# Fitting a minibinder to a RelE/ParE family toxin

A surface that mixes hydrocarbon with charge poses two problems at once: a binder must cover the nonpolar atoms while leaving the charged groups with water or suitable partners. This site, on a type II toxin-antitoxin system RelE/ParE family toxin from the Terrabacteria group, is such a surface. Its main helix presents alanine, leucine, isoleucine and threonine, with basic residues toward one end and glutamates at the other.

Target sequence: MKALHFDAYTKKDGTTPFRDFLTTLPAKDRAKLLATITKIEEHGLAEATRQQWVKHLEGEIWEIRSQFANNIQRACYFHAERDHYIITHGFTKKTQKTPRSEIRKAQTFYKLYKQEG

Starting minibinder, 92 residues: SEEELEEKIERVGEIFARAFRLRFGPDPSPSFSKPEETAEVMVEYVNFILGDIDDEKLKRLYFETLEEFRGNGPDAIYEFFRELMERFLRSQ

Backbone model:
């Protein structure tokens, strides 16, 4: 069994930002991001940090880091409880640093998640 | 050994099902609506995880398994990928 697992945040209206993001990616980029998430779940966060598959951003928000060729994807997430982690959304990175707007977006989803339960 | 193969089928099936549950949720209905796109992503994903595979064989087995699959409910994704990986790994 895995030491941890990821789920995607689903809004009250049933939409799931991370799944919507996945539909925008070319097949290889999508597959690589999914494979990276699998590797994080299989190896745990200590190893994922050493491998630079994850990085802390700000407060409760972390990012999953994936790349295929020159296409760079990021997915923000937070720790929910025990071994359960929630991906808030993904984006294609155009700059060297994660934009502040993406961090704020993840923080908003985190607050909503905490209010809902 | 047969025991080792069965354990690999279960573990790999579970791993793949979790990854694709992120994409589709527990209901396989979305994969039925876009099976060609799903097949392409699945083949690339399996190559990233397992390495050098027979892409065309896996794609064929995906469509055959999808056509025959009758499971539903919260475990449908797990049941689908376990069956798919059994067919694929036993055909190697």
């Amino acid at each position: 069994m895995k030491a941890l697992h990821f789920d995607a945040y689903t809004k009250k209206d049933g939409t799931t930002p991370f799944r919507d993001f996945l539909t925008t990616l070319p097949a290889k980029d999508r597959a690589k991001l999914l494979a990276t998430i699998t590797k994080i779940e299989e190896h745990g966060l200590a190893e994922a940090t050493r491998q630079q598959w994850v990085k802390h951003l700000e407060g409760e928000i972390w990012e999953i880091r994936s790349q295929f060729a020159n296409n760079i994807q990021r997915a923000c997430y937070f720790h929910a409880e025990r071994d359960h982690y929630i991906i808030t959304h993904g984006f294609t990175k155009k700059t060297q640093k994660t934009p502040r707007s993406e961090i704020r977006k993840a923080q908003t989803f985190y607050k909503l998640y905490k209010q809902e339960g | 050994s047969e025991e080792e193969l069965e354990e690999k089928i279960e573990r790999v099936g579970e791993i793949f099902a979790r990854a694709f549950r992120l994409r589709f949720g527990p209901d396989p209905s979305p994969s039925f609506s876009k099976p060609e796109e799903t097949a392409e992503v699945m083949v690339e994903y399996v190559n990233f995880i397992l390495g050098d595979i027979d892409d065309e064989k896996l794609k064929r087995l995906y469509f055959e398994t999808l056509e025959e699959f009758r499971g539903n409910g919260p475990d449908a994704i797990y049941e689908f990928f376990r069956e798919l990986m059994e067919r694929f790994l036993r055909s190697q």

All structures and outcomes here are computed rather than measured. Each variant is made from, and compared with, the working design, meaning the best design so far.

## 1. I15L and R18Q

In the binder's first helix, Ile15 rests against target Thr38 and Glu42. Binder Arg18 forms salt bridges with target Glu41 and Glu42 while lying against the like-charged Lys2. With I15L and R18Q, predicted affinity decreases sharply.

Leu15 keeps the same partners, but Gln18 only grazes target Glu41, and the binder's third helix loses contacts with target Ala27 and Arg30. Removing arginine's charge pairs is a plausible cause, although the two mutations are not separated.

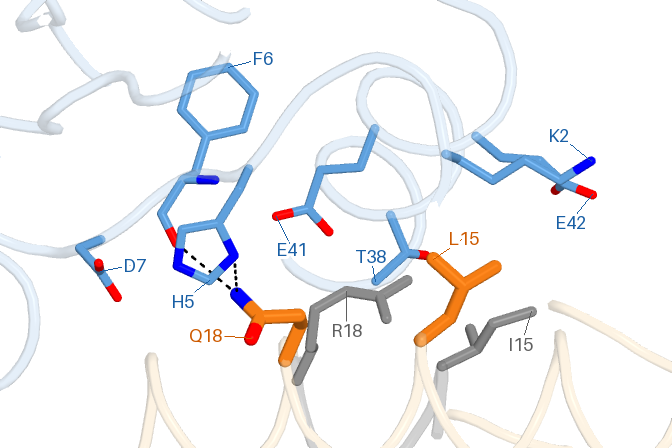
I15L and R18Q near target Lys2, Thr38, Glu41 and Glu42, with old side chains gray, new ones orange and target residues blue. Each close-up shows one of several predicted models, with close polar atoms joined by dashes; the text follows the consensus of the predictions, so the two can differ.

## 2. A19Q and R21K

Binder Ala19 lightly brushes target Leu34 and Thr38, and binder Arg21 makes a backbone hydrogen bond with target Arg19. Combining A19Q and R21K brings a large decrease in predicted affinity.

The complex cannot be modelled reliably. Glutamine may be too large for the space that alanine occupies, but the lysine could also contribute.

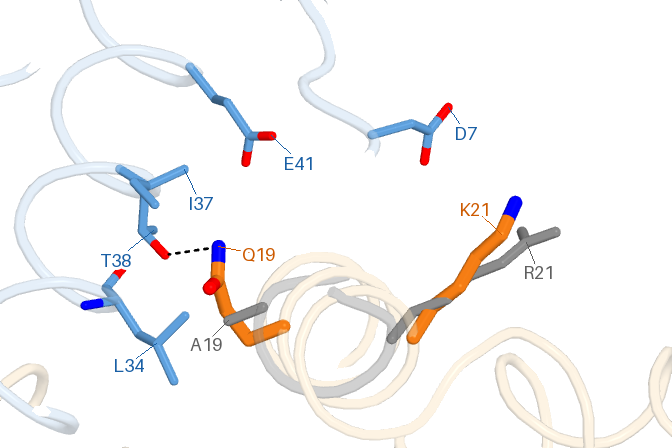
A19Q and R21K beside target Asp7, Leu34, Ile37 and Thr38.

## 3. S1D and Y45F

S1D changes the binder's first residue, which has no lasting target contact. Y45F removes the hydroxyl from Tyr45, a third-helix residue that covers target Leu34, Ala35 and Thr38 and hydrogen-bonds to that threonine. Predicted affinity decreases steeply.

Phe45 retains the packing but cannot make the hydrogen bond, and binder Glu37 and Val41 lose their hold on target Arg30. Its location makes Y45F the likelier cause, though this pair cannot establish that.

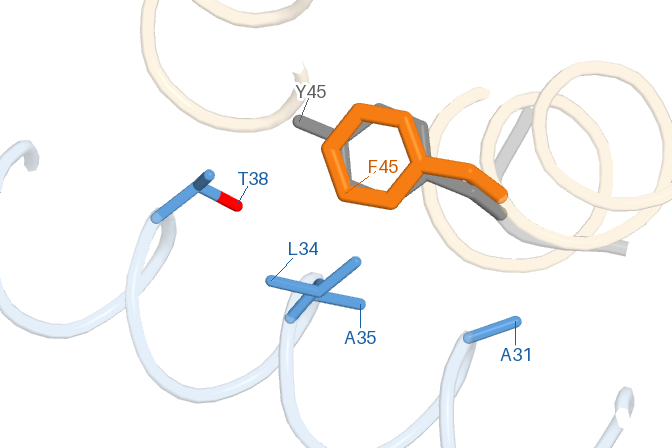
Y45F against target Ala31, Leu34, Ala35 and Thr38.

## 4. F16A

Phe16 lies in the binder's first helix and makes no consistent contact with the target. Truncating it through F16A greatly decreases predicted affinity.

No dependable binding arrangement emerges. The ring may support the binder's own fold, in which case its removal could disturb the helices that face the target.

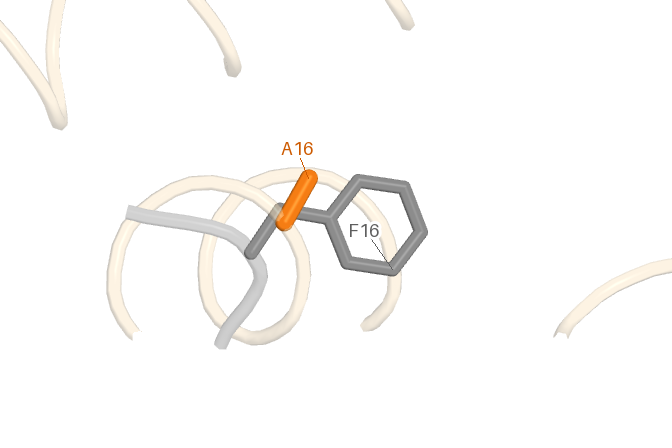
F16A, with no target residue near enough to draw.

## 5. D27S and R82K

D27S alters a binder loop, and R82K the fifth helix. Neither Asp27 nor Arg82 steadily touches the target. The variant shows a large decrease in predicted affinity.

The replacements also stay clear of the target, and the only contact lost is between binder Val41 and target Arg30. The contacts do not explain an effect this large.

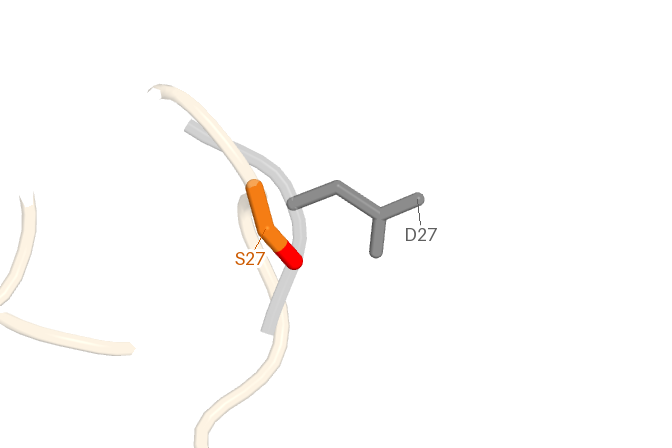
D27S, with no target residue within drawing range.

## 6. Y45F

Here Y45F is made alone, deleting the hydroxyl that links binder Tyr45 to target Thr38. Predicted affinity again decreases sharply.

The ring still covers target Leu34, Ala35 and Thr38, but the hydrogen bond is gone. Binder Val41 also parts from target Ala27, and binder Ile49 from target Thr38. In this background the hydroxyl probably helps seat the bulky ring, giving it a polar partner for the threonine it covers.

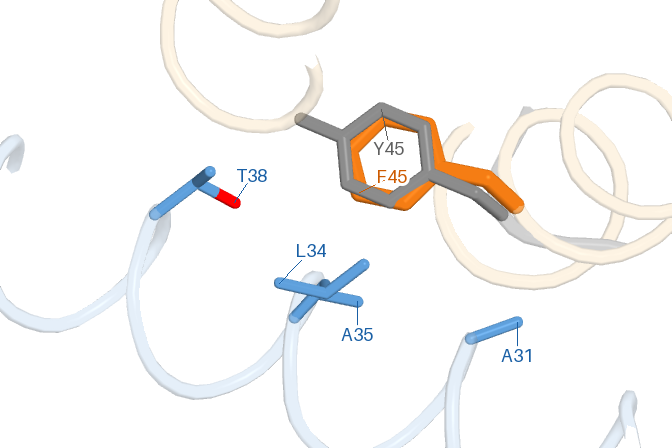
Y45F beside target Thr38, with Ala31, Leu34 and Ala35.

## 7. E14D and E37D

E14D and E37D each shorten an acidic binder side chain by one carbon. Glu14 has no regular target partner, whereas Glu37 forms a salt bridge with target Arg30. Predicted affinity decreases.

Neither aspartate holds a target contact. The lost bridge is one possible cause, but aspartate also favors helices less than glutamate does, so the cost could arise at position 14 within the binder.

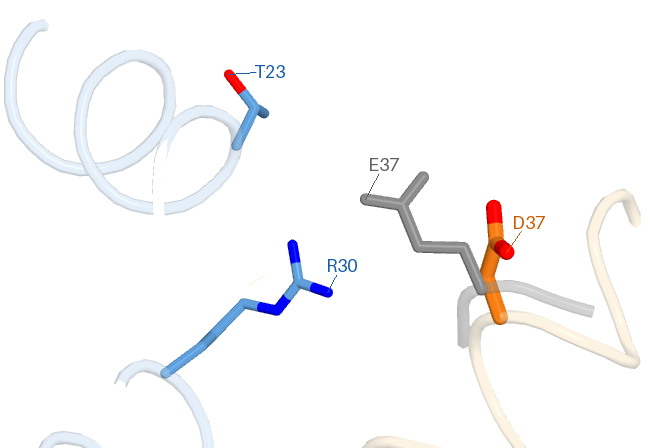
E37D near target Thr23 and Arg30.

## 8. E37L and E40F

Binder Glu37 pairs with target Arg30, and binder Glu40 lies against target Ala27. When E37L and E40F make both positions hydrophobic, predicted affinity decreases greatly.

The binder's placement is too uncertain to assign new contacts. Two nonpolar side chains may be poorly suited to this charged edge of the site, but their separate effects are unknown.

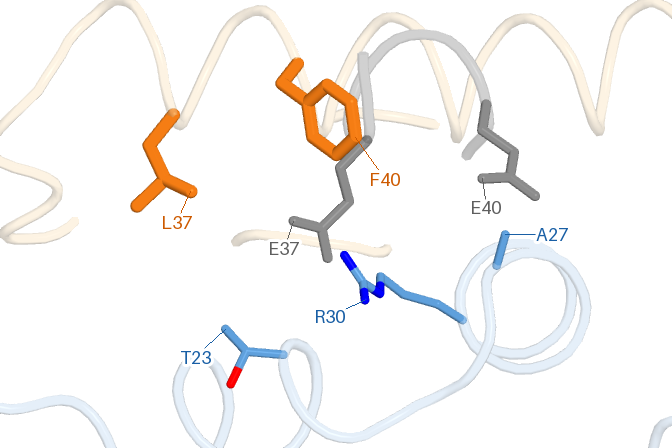
E37L and E40F laid onto the working design's pose, near target Thr23, Ala27 and Arg30.

## 9. R18Y and F48M

R18Y replaces the binder arginine that pairs with target Glu41 and Glu42. F48M replaces a third-helix ring that contacts target Ala31, Lys32, Ala35 and Phe68. A steep decrease in predicted affinity follows.

The modelling yields no trustworthy complex. Tyrosine lacks the positive charge and methionine the broad, rigid face, so either loss could be responsible. The starting sequence remains the working design.

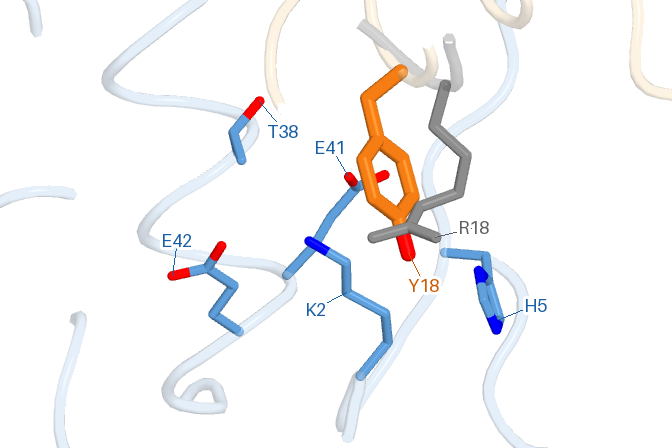
R18Y among target Lys2, His5, Glu41 and Glu42.

## 10. I15Q

Binder Ile15 holds a purely hydrocarbon side chain against target Thr38 and Glu42. With an amide introduced by I15Q, predicted affinity increases, and this variant becomes the working design.

Gln15 keeps the contact with Thr38 and no longer presses on Glu42. No new hydrogen bond appears. A side chain bearing a polar group probably suits these polar surroundings better than isoleucine does.

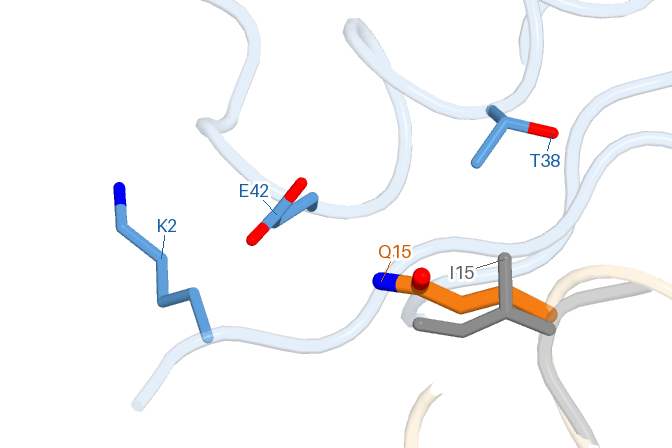
I15Q beside target Lys2, Thr38 and Glu42.

## 11. L22V

Binder Leu22 reaches target Asp7 and Ile37 and makes a backbone hydrogen bond with target Arg19. Shortening it through L22V decreases predicted affinity.

Val22 preserves the backbone bond but exchanges both packing partners for target Phe18. A new salt bridge from binder Arg21 to target Asp7 does not make up the difference. Valine branches next to the backbone and probably lacks the reach to fill this space as leucine does.

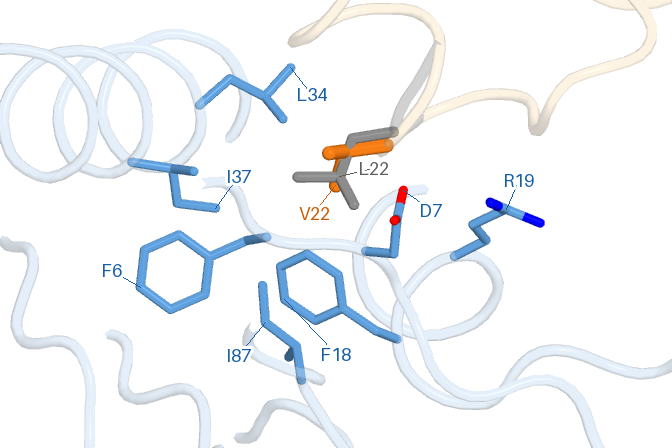
L22V among target Asp7, Phe18, Arg19 and Ile37.

## 12. R23A and S31L

Binder Arg23 touches the target's Leu22 and brings its positive charge close to target Arg30. Ser31, in the binder's second helix, has no stable target contact. With R23A and S31L, predicted affinity increases, and both join I15Q in the working design.

Ala23 fits against target Leu34, while Leu31 stays off the interface. Target Ala31 now meets binder Tyr45 instead of Val41. Relief of repulsion between the arginines is a likely explanation, although S31L could contribute by stabilizing its helix.

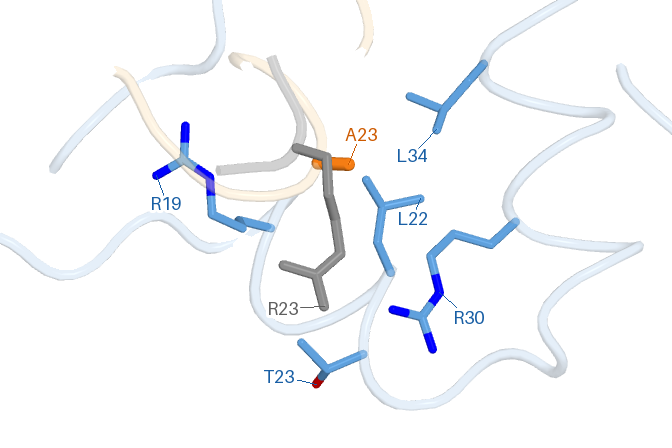
R23A near target Leu22, Arg30 and Leu34.

## 13. L22V and A23I

Binder Leu22 now contacts target Asp7, Leu34 and Ile37, and binder Ala23 shares Leu34. Together, L22V and A23I decrease predicted affinity sharply.

Val22 again trades target Asp7 and Ile37 for Phe18, both new residues touch Leu34, and binder Tyr45 loses target Ala31. The penalty exceeds that of L22V alone, suggesting that isoleucine crowds the site or that adjacent beta-branched residues strain the helix. The backgrounds differ, however, so the comparison is imperfect.

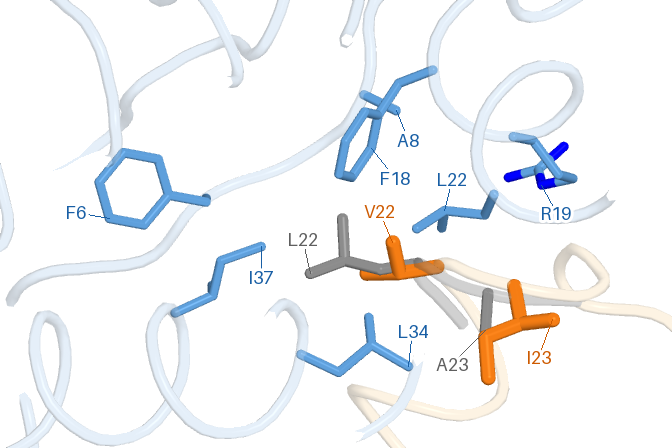
L22V and A23I beside target Phe18, Arg19, Leu34 and Ile37.

## 14. E37D

E37D by itself shortens the binder glutamate that pairs with target Arg30. Predicted affinity is essentially unchanged, and the working design keeps Glu37.

Asp37 makes no persistent target contact, so the salt bridge appears dispensable here, perhaps because water competes well for both charges. This shifts suspicion in variant 7 toward E14D, although that variant has a different background.

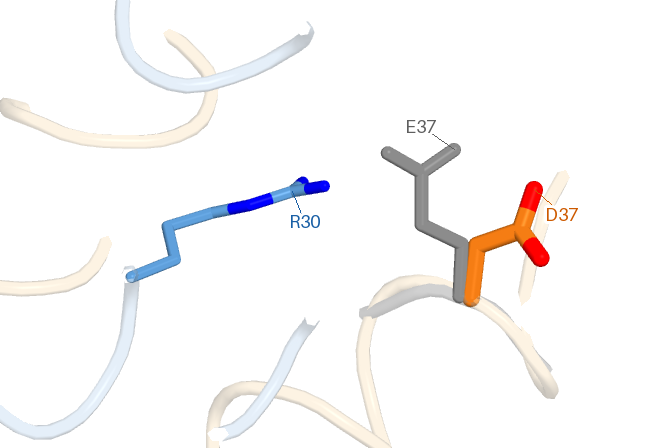
E37D opposite target Arg30.

## 15. V41K

Binder Val41 sits against target Ala27 and Arg30, and V41K places a positive charge there. Predicted affinity stays about level, so the mutation is not carried forward.

Lys41 lies against the like-charged Arg30, and binder Ala23, Glu37 and Glu40 lose contacts. Meanwhile, binder Gln15 gains a hydrogen bond to target Glu42, and binder Glu44 a salt bridge to target Lys28. The gains and losses may roughly cancel.

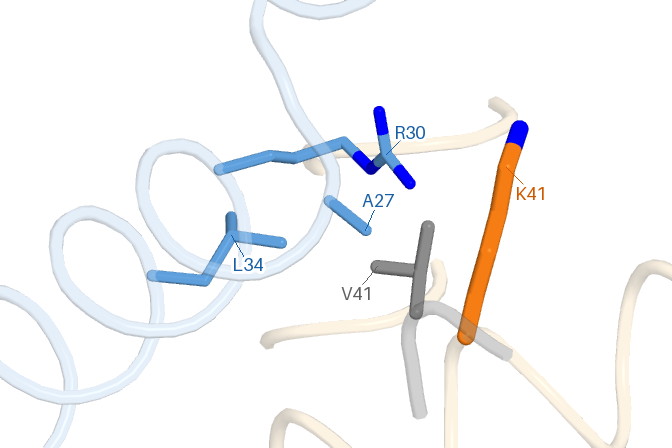
V41K near target Ala27, Arg30 and Leu34.

## 16. Q15S and Y45T

Binder Gln15 touches target Thr38, while binder Tyr45 spans target Ala31, Leu34, Ala35 and Thr38, hydrogen-bonding to the last. Shrinking both through Q15S and Y45T leaves predicted affinity much the same, and neither is retained.

Ser15 scarcely reaches Thr38. Thr45 keeps only Leu34 and Ala35, without the hydrogen bond. Given the cost of Y45F, the contacts do not readily explain this tolerance. The bond may matter only when a large ring occupies the site, or the other mutations may compensate.

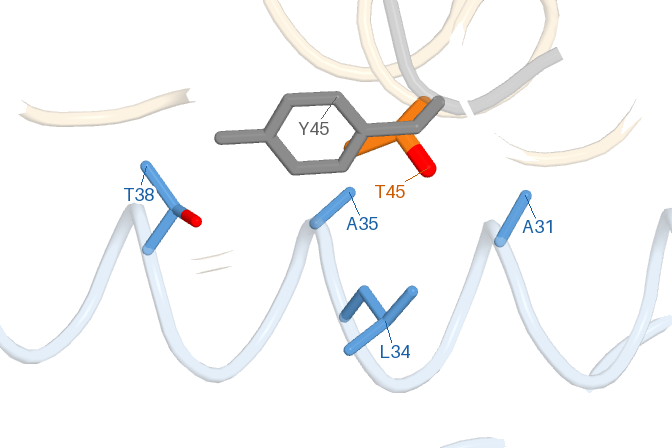
Y45T facing target Ala31, Leu34, Ala35 and Thr38.

## 17. Q15Y

Q15Y puts an aromatic side chain where binder Gln15 meets target Thr38. There is no appreciable change in predicted affinity, and glutamine stays.

Tyr15 contacts both Thr38 and Glu42 of the target, as the original isoleucine does, so touching Glu42 seems harmless in itself. Glutamine, serine and tyrosine all carry an uncharged polar group, which may matter more here than size.

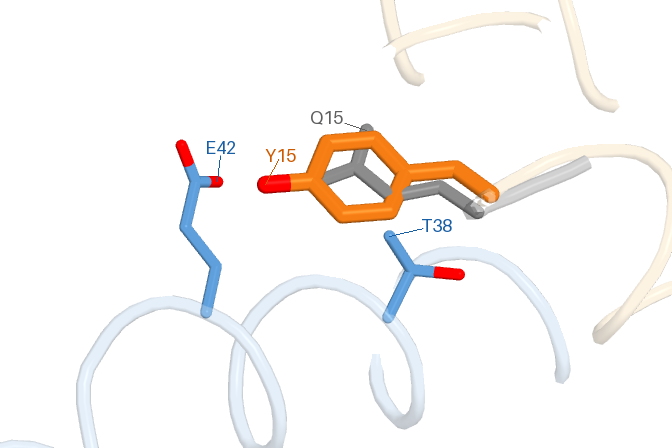
Q15Y against target Thr38 and Glu42.

## 18. E7R and E44D

E7R reverses a charge in the binder's first helix that has no steady target partner. E44D shortens binder Glu44, which lies along target Lys28. Predicted affinity holds about constant, and the working design stands.

Arg7 remains off the interface, while Asp44 forms a salt bridge with Lys28. As at binder position 37, a peripheral charge pair seems to contribute little net benefit.

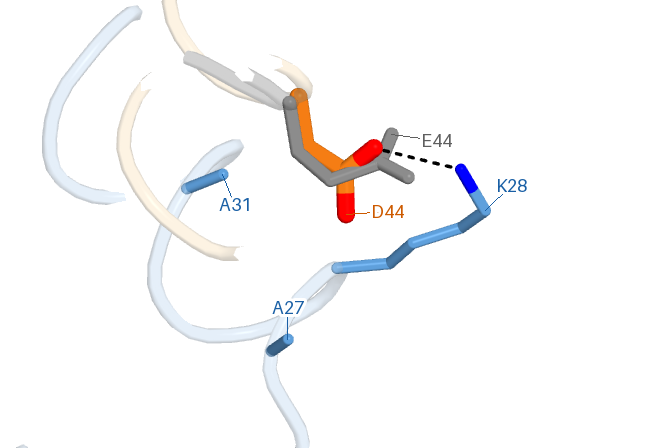
E44D near target Ala27, Lys28 and Ala31.

## What the target wants from a binder

The best design is variant 12, which carries I15Q, R23A and S31L. Its interface is modelled with confidence, and its predicted affinity is far above that of the starting design.

Final sequence: SEEELEEKIERVGEQFARAFRLAFGPDPSPLFSKPEETAEVMVEYVNFILGDIDDEKLKRLYFETLEEFRGNGPDAIYEFFRELMERFLRSQ

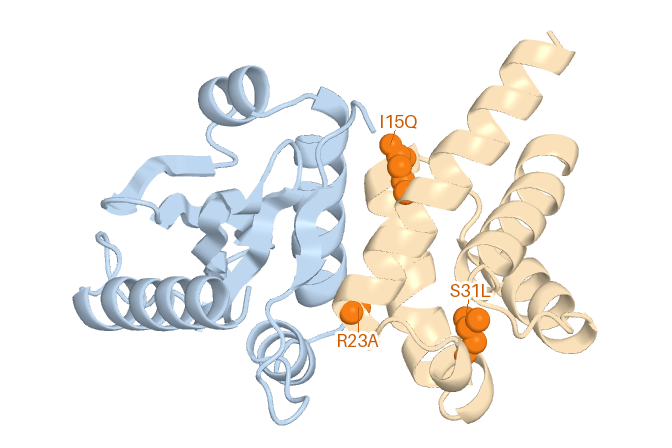
The final complex, with the target pale blue, the binder pale orange, and the side chains from I15Q, R23A and S31L as orange spheres.

The binder's first and third helices carry the interface. On the first, the predictions favor an uncharged polar residue at position 15, beside target Thr38, and leucine over valine at 22, reaching target Asp7, Leu34 and Ile37. Paired mutations also point toward small residues at 19 and 23 and a positive charge at 18. In the final model, binder Arg18 pairs with target Glu41, and binder Arg11 with target Glu42.

On the third helix, Val41, Tyr45, Phe48 and Ile49 cover the target helix from Ala27 to Thr38. The predictions favor tyrosine over phenylalanine at 45, although threonine is tolerated alongside Q15S. Less directly, they support keeping the aromatic ring at 48 and polar residues at 37 and 40. Individual salt bridges to target Lys28 and Arg30 appear to matter little.

The predictions argue against making positions 37 and 40 both hydrophobic, placing beta-branched residues at 22 and 23, and probably keeping arginine at 23 near target Arg30. They also favor preserving binder Phe16, which matters despite having no steady contact with the target.